Scientist: The target is a DUF6891 domain-containing protein from Phycisphaerales.

Target sequence: MTKDHTTMTTPTTNTTPRSTPRMTPDEVRDAIRAAFRNLRGRGYFCRMNFTCCSTCAWYEVPEGRAGKVVFYHRQDAQHLAEDGCCMLGWSGDGQEICEALREAGLKVEWNGSSDTRIQVASH

Starting minibinder: SEDDEDDEMVNEISRYARKYKRQKQQGQQGQQQQQQQQQMKAMIRLLLQLNLFDDFDPEEQEIIEEILA

Predicted starting complex, target first:
């Protein structure tokens, strides 16, 4: 994604104005928390700073809940604090998860594949 | 950071609540669980002061309320 001039860059030709303020890492974290609250109401097991890595996180998901999960682990939280972006491990309905994340004000990048994580960041 | 510590507390309480429910459904109670339960109650009360109760799903919220009763 290039961003120098007003050519075919997404911010200049899309719905979001260029002057929209960027979110701080704390604001991104708070938006994730709000989206997770929404998703918990839809039956998702949602956790922030959930264990040290993806392998341990999936092992710790409660029995019977693995079909509807969203989390980030502590290494992801470090990227969130440093860069304002975060990868999410997930299962369930990827479109539903992305919708909840966007409703909370996050920029969401996902290629539509169940085999890839979902990225959130400041818009 | 403080937010990371809050998240760790939520995760620890979640694990305890689910263990408590599983043990109750199996009819198993340990005598030494009383001390662990008192420590966990103190942590849950701190979590309530921090307004973090909404970080639990509805099932976990019901279990936490049962533990505090």
């Amino acid at each position: 994604m290039t961003k120098d001039h007003t050519t075919m860059t997404t911010p200049t030709t899309n719905t979001t104005p260029r002057s929209t303020p960027r979110m701080t890492p704390d604001e991104v974290r708070d938006a994730i928390r709000a989206a997770f609250r929404n998703l918990r109401g839809r039956g998702y097991f949602c956790r922030m700073n959930f264990t040290c890595c993806s392998t341990c996180a999936w092992y710790e998901v409660p029995e019977g809940r693995a079909g509807k999960v969203v989390f980030y682990h502590r290494q992801d939280a470090q990227h969130l604090a440093e860069d304002g972006c975060c990868m999410l491990g997930w299962s369930g309905d990827g479109q539903e998860i992305c919708e909840a994340l966007r409703e909370a004000g996050l920029k969401v990048e996902w290629n539509g594949s169940s085999d890839t994580r979902i990225q959130v960041a400041s818009h | 950071s403080e937010d990371d510590e809050d998240d760790e507390m939520v995760n620890e309480i979640s694990r305890y609540a689910r263990k408590y429910k599983r043990q109750k459904q199996q009819g198993q109670q340990g005598q030494q669980q009383q001390q662990q339960q008192q420590q966990m109650k103190a942590m849950i009360r701190l979590l309530l002061q921090l307004n973090l109760f909404d970080d639990f799903d509805p099932e976990e919220q019901e279990i936490i309320e049962e533990i505090l009763a």

Colleague: Every structure and binding outcome here is a prediction, not an experimental measurement.

Scientist: The first step is Asn11Tyr, in the binder's first helix. Asn11 hydrogen-bonds to target Arg47 and the backbone of Met48 and Asn49. Is the variant a stronger binder?

Colleague: No, it's predicted to be weaker, with no reliable placement on the target. A bulky ring probably cannot reproduce the small amide's hydrogen bonds. The start remains the parent sequence.

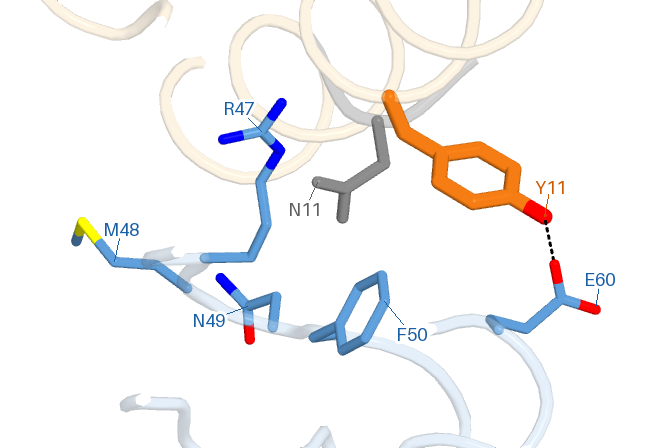
Asn11Tyr near target Arg47, Met48 and Asn49, with the old side chain gray, the new one orange and target residues blue. Dashes in these pictures mark polar contacts in a single prediction; the text counts only contacts that most of the models share.

Scientist: Binder loop residue Leu52 only grazes target Arg33. What verdict would you give Leu52Gln?

Colleague: Neutral; predicted binding is flat. Glutamine also just brushes Arg33, so polarity seems to matter little here. Leucine stays.

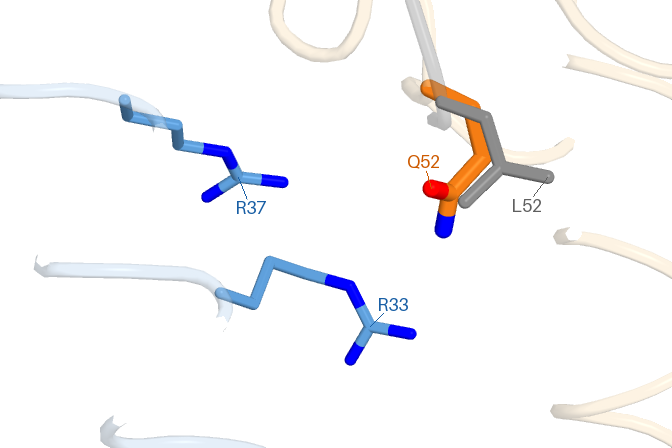
Leu52Gln beside target Arg33 and Arg37.

Scientist: Back at binder Asn11, with its hydrogen bonds to the target, does Asn11Phe weaken binding?

Colleague: Yes, in the prediction it does, and the binding arrangement becomes uncertain. Phenylalanine's ring has no polar group to replace the amide, so Asn11 stays.

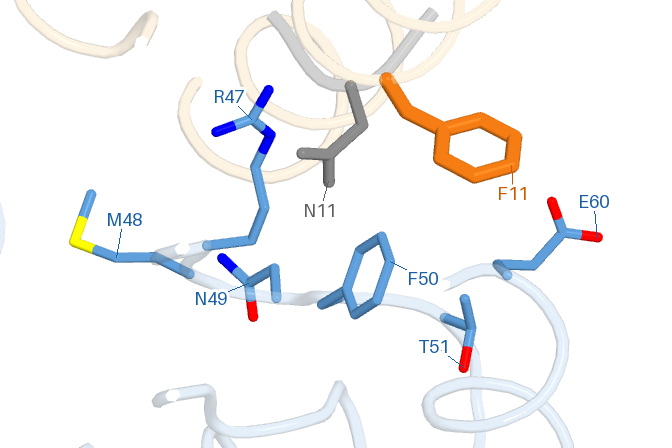
Asn11Phe near target Arg47, Met48 and Asn49.

Scientist: In the binder's loop, Asp54 skims target Arg37 and Arg40, while Asp55 salt-bridges Arg33 and makes a backbone hydrogen bond to Arg40. Is Asp54Phe/Asp55Glu stronger?

Colleague: No, it's expected to bind about as well. Phe54 rests against Arg37 and gains a backbone hydrogen bond to Arg40, and the longer Glu55 forms salt bridges with Arg33, Arg37 and Arg40. These extra contacts bring no evident gain, and neither mutation is kept.

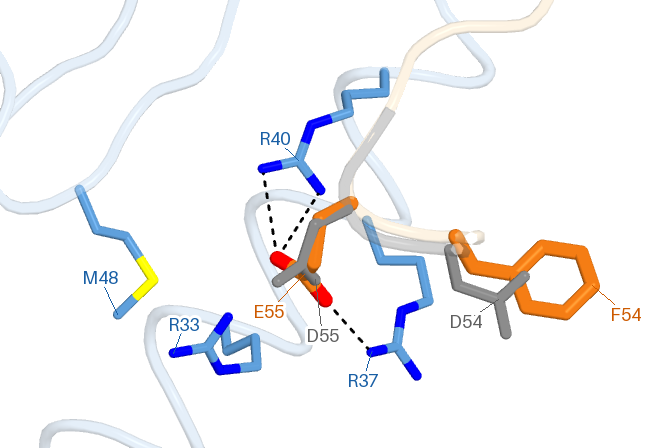
Asp54Phe/Asp55Glu among target Arg33, Arg37 and Arg40.

Scientist: Further along that loop, Asp57 forms a salt bridge with target Arg65. What's your verdict on Asp57Met?

Colleague: Favourable; predicted binding goes up. Methionine settles against target Arg40, Tyr44, Phe45 and Arg65. Covering aromatic rings and arginine stems with a flexible, nonpolar chain probably outweighs the lost charge pair. This becomes the parent sequence.

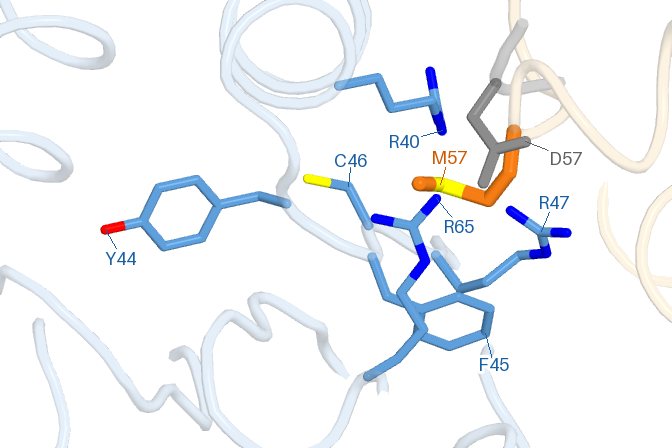
Asp57Met with target Arg40, Tyr44, Phe45 and Arg65.

Scientist: Tyr16, in the binder's first helix, has no lasting target contact. Does Tyr16Leu weaken binding?

Colleague: No, modelled binding looks unaffected. Leucine doesn't engage the target either, and some neighbouring contacts lapse without apparent cost. The parent sequence is unchanged.

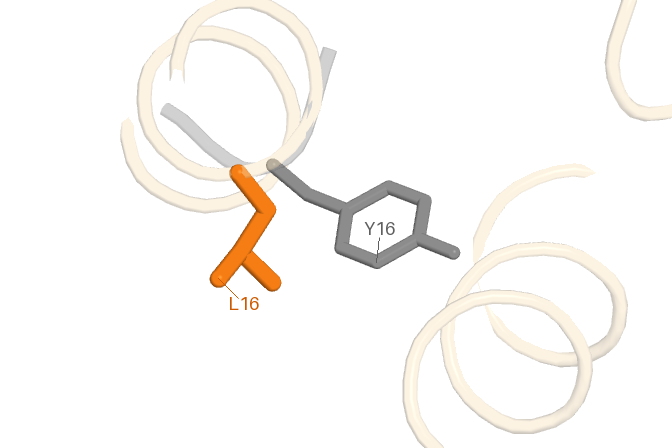
Tyr16Leu, with no target residue close enough to draw.

Scientist: Binder Glu8 lies against target Arg74 and salt-bridges it, and Asn11 has its hydrogen bonds at Arg47, Met48 and Asn49. Is Glu8Ile/Asn11Tyr stronger?

Colleague: No, it's predicted to be far weaker, with no dependable docking. Asn11Tyr was already harmful alone. Losing the salt bridge may add to that, but Glu8Ile isn't tested separately. Both are dropped.

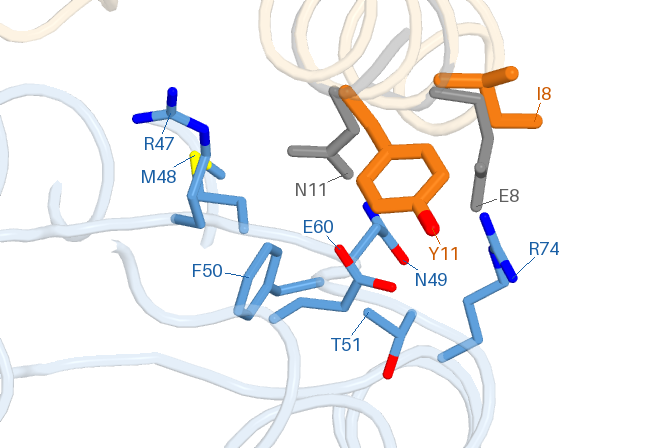
Glu8Ile/Asn11Tyr near target Arg47, Met48, Asn49 and Arg74.

Scientist: Binder Val10, in the first helix, leans on target Arg47, and loop residue Phe56 lightly touches Arg40 and Arg47. How would you judge Val10Asp/Phe56Tyr?

Colleague: Unfavourable; computed binding falls sharply, and no convincing complex emerges. Aspartate beside arginine sounds attractive, but putting a charge or a hydroxyl into nonpolar packing could be costly. Either mutation might be responsible, and neither is kept.

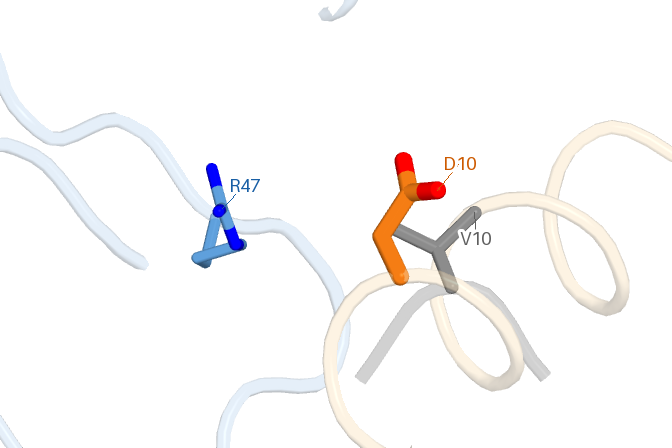
Val10Asp beside target Arg47.

Scientist: Glu59, in the binder's third helix, salt-bridges target Arg65. Does Glu59Phe weaken binding?

Colleague: No, predicted binding holds steady. The ring lies against target Pro62 and Arg65, so packing may compensate for the lost salt bridge. Glu59 stays.

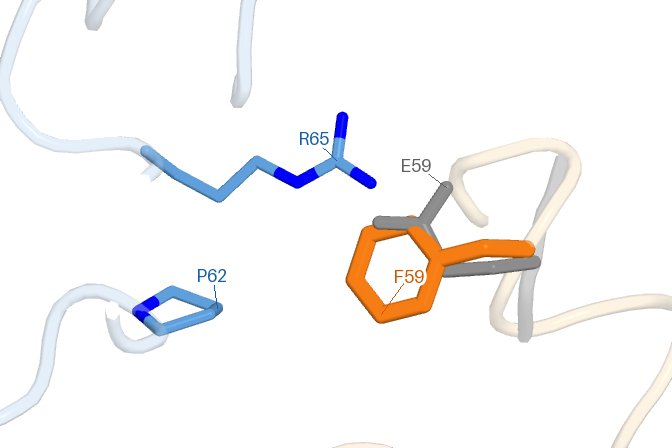
Glu59Phe with target Pro62 and Arg65.

Scientist: Arg18, in the binder's first helix, pairs with the target's Glu60. Is Arg18Trp a stronger binder?

Colleague: Yes, stronger by prediction. Tryptophan gives up that salt bridge and packs against target Pro62 and Arg65. Its broad ring plausibly suits the proline and arginine surfaces, and it removes a positive charge near Arg65. Trp18 joins Met57 in the parent sequence.

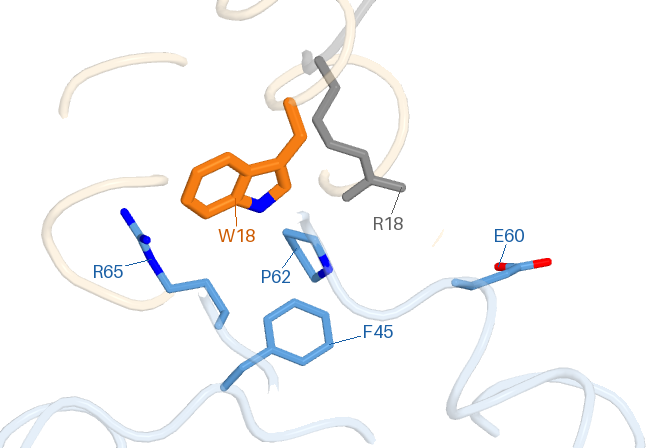
Arg18Trp near target Glu60, Pro62 and Arg65.

Scientist: Binder Glu8 still salt-bridges target Arg74, and Phe56 grazes Arg40 and Arg47. What verdict would you give Glu8Met/Phe56Leu?

Colleague: Neutral; expected binding is level. Met8 only brushes Arg74, and Leu56 makes the same light contacts as phenylalanine. Unless the effects cancel, neither the salt bridge nor the ring is essential. The pair isn't carried forward.

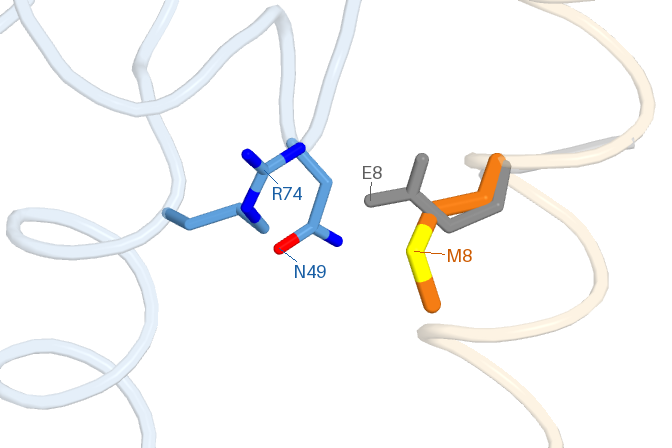
Glu8Met near target Asn49 and Arg74.

Scientist: The binder's own Glu60, in its third helix, salt-bridges target Arg47, which Asn11 also hydrogen-bonds. Does Asn11Tyr/Glu60Tyr weaken binding?

Colleague: Yes, severely in the model, which cannot place the binder with confidence. Arg47 probably loses both of these polar partners, though Glu60Tyr's share is unknown. The parent sequence stands.

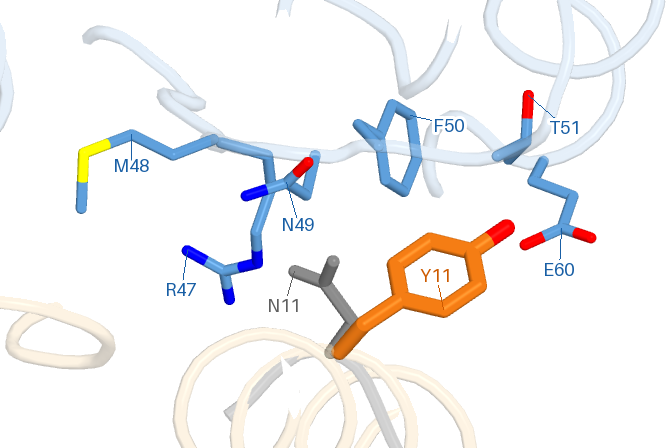
Asn11Tyr, laid onto the parent sequence's pose, near target Arg47, Met48 and Asn49.

Scientist: Returning to binder Glu59 and its salt bridge with target Arg65, is Glu59Asn stronger?

Colleague: No, it's predicted to be much weaker, and is discarded. Asparagine hardly reaches Arg65. Since phenylalanine was tolerated earlier, charge alone is an unlikely explanation; short, neutral asparagine may offer neither the salt bridge nor the packing.

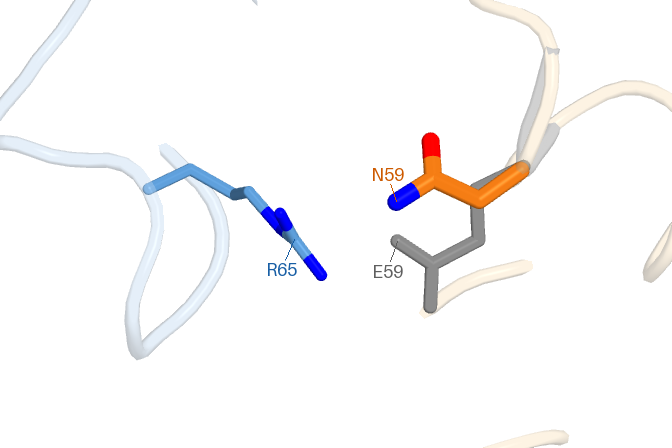
Glu59Asn beside target Arg65.

Scientist: In the binder's first helix, Asp3 packs against target Arg29, makes a backbone hydrogen bond to it, and sits near the like-charged Asp26. Ser14 hydrogen-bonds to target Arg47. Your verdict on Asp3Asn/Ser14Gly?

Colleague: Favourable; modelled binding rises. Asn3 keeps the packing on Arg29 but not the hydrogen bond, and Gly14 scarcely meets Arg47. Elsewhere, binder Val10 packs against Arg47 again and Asp55 gains a salt bridge with Arg40. Relieving repulsion from Asp26 may help, as may extra room around Arg47, but I can't credit either mutation alone. Both enter the parent sequence.

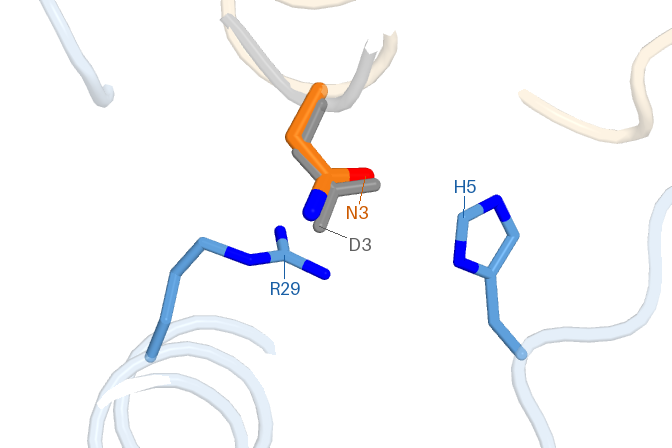
Asp3Asn near target His5 and Arg29.

Scientist: Gln25, also in the binder's first helix, makes no persistent target contact. Does Gln25Lys weaken binding?

Colleague: No, computed binding is about the same. Lysine likewise stays clear of the target, so its charge probably matters little. Gln25 remains.

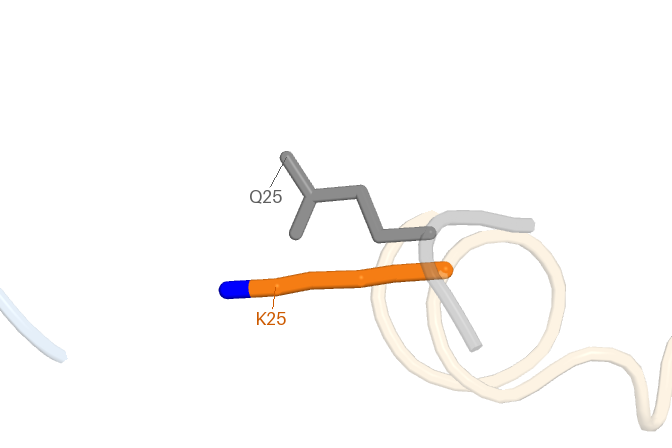
Gln25Lys, with no target residue near enough to show.

Scientist: Binder Asn11 still hydrogen-bonds to target Arg47, Met48 and Asn49, while binder Glu60 salt-bridges Arg47 and rests on Phe45. Is Asn11Gln/Glu60Met stronger?

Colleague: No, it's predicted to be far weaker, without a trustworthy pose, and is dropped. Glutamine keeps the amide but may be too long for those hydrogen bonds, and methionine cannot form the salt bridge. Their effects can't be separated.

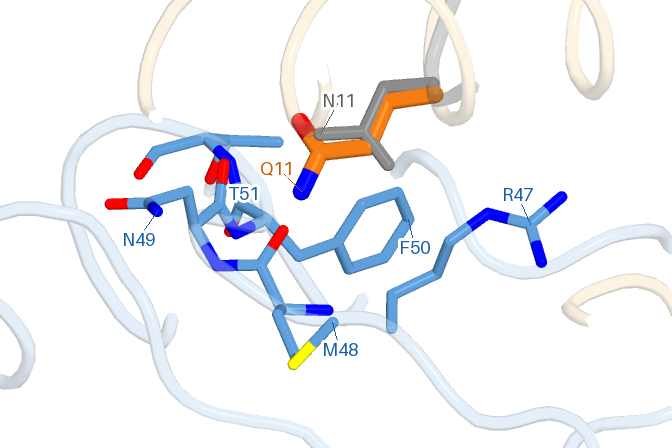
Asn11Gln, laid onto the parent sequence's pose, near target Arg47, Met48 and Asn49.

Scientist: Which design is best overall?

Colleague: The one carrying Asp3Asn/Ser14Gly/Arg18Trp/Asp57Met. It's predicted to bind far better than the start, with a confidently modelled interface.

Final sequence: SENDEDDEMVNEIGRYAWKYKRQKQQGQQGQQQQQQQQQMKAMIRLLLQLNLFDDFMPEEQEIIEEILA

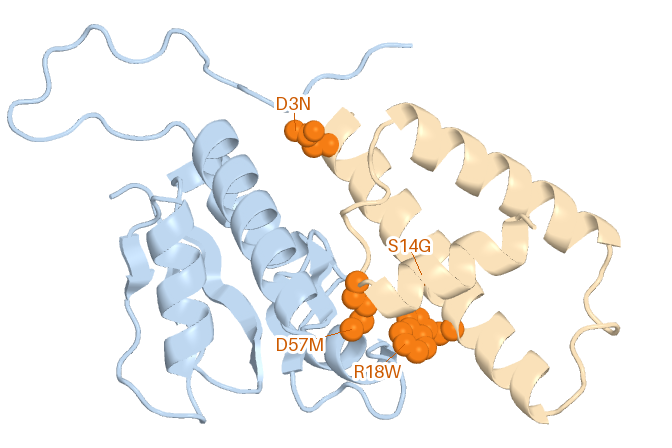
The final complex, with the target pale blue, the binder pale orange and side chains that differ from the start as orange spheres.

Scientist: So what does this target want from a binder?

Colleague: The predictions favour a polar core around target Arg47, Met48 and Asn49. Keep asparagine at binder position 11, where aromatic rings hurt. Keep binder Glu60 for Arg47 and nonpolar Val10 and Phe56 beside it, though these were only changed in pairs. Binder Asp4 and Asp7 hydrogen-bond to Asn49, and Asp55 pairs with Arg33 and Arg40.

Around that core, they favour nonpolar packing: methionine at binder position 57 against target Arg40 and Phe45, and tryptophan at 18 against Pro62 and Arg65. Position 59 needs to reach Arg65, as glutamate and phenylalanine do. Neutral Asn3 and tiny Gly14 are favoured as a pair, while the changes at 16, 25 and 52 make little difference.

Avoid enlarging Asn11, putting asparagine at 59, or assuming that every target arginine needs an acidic partner.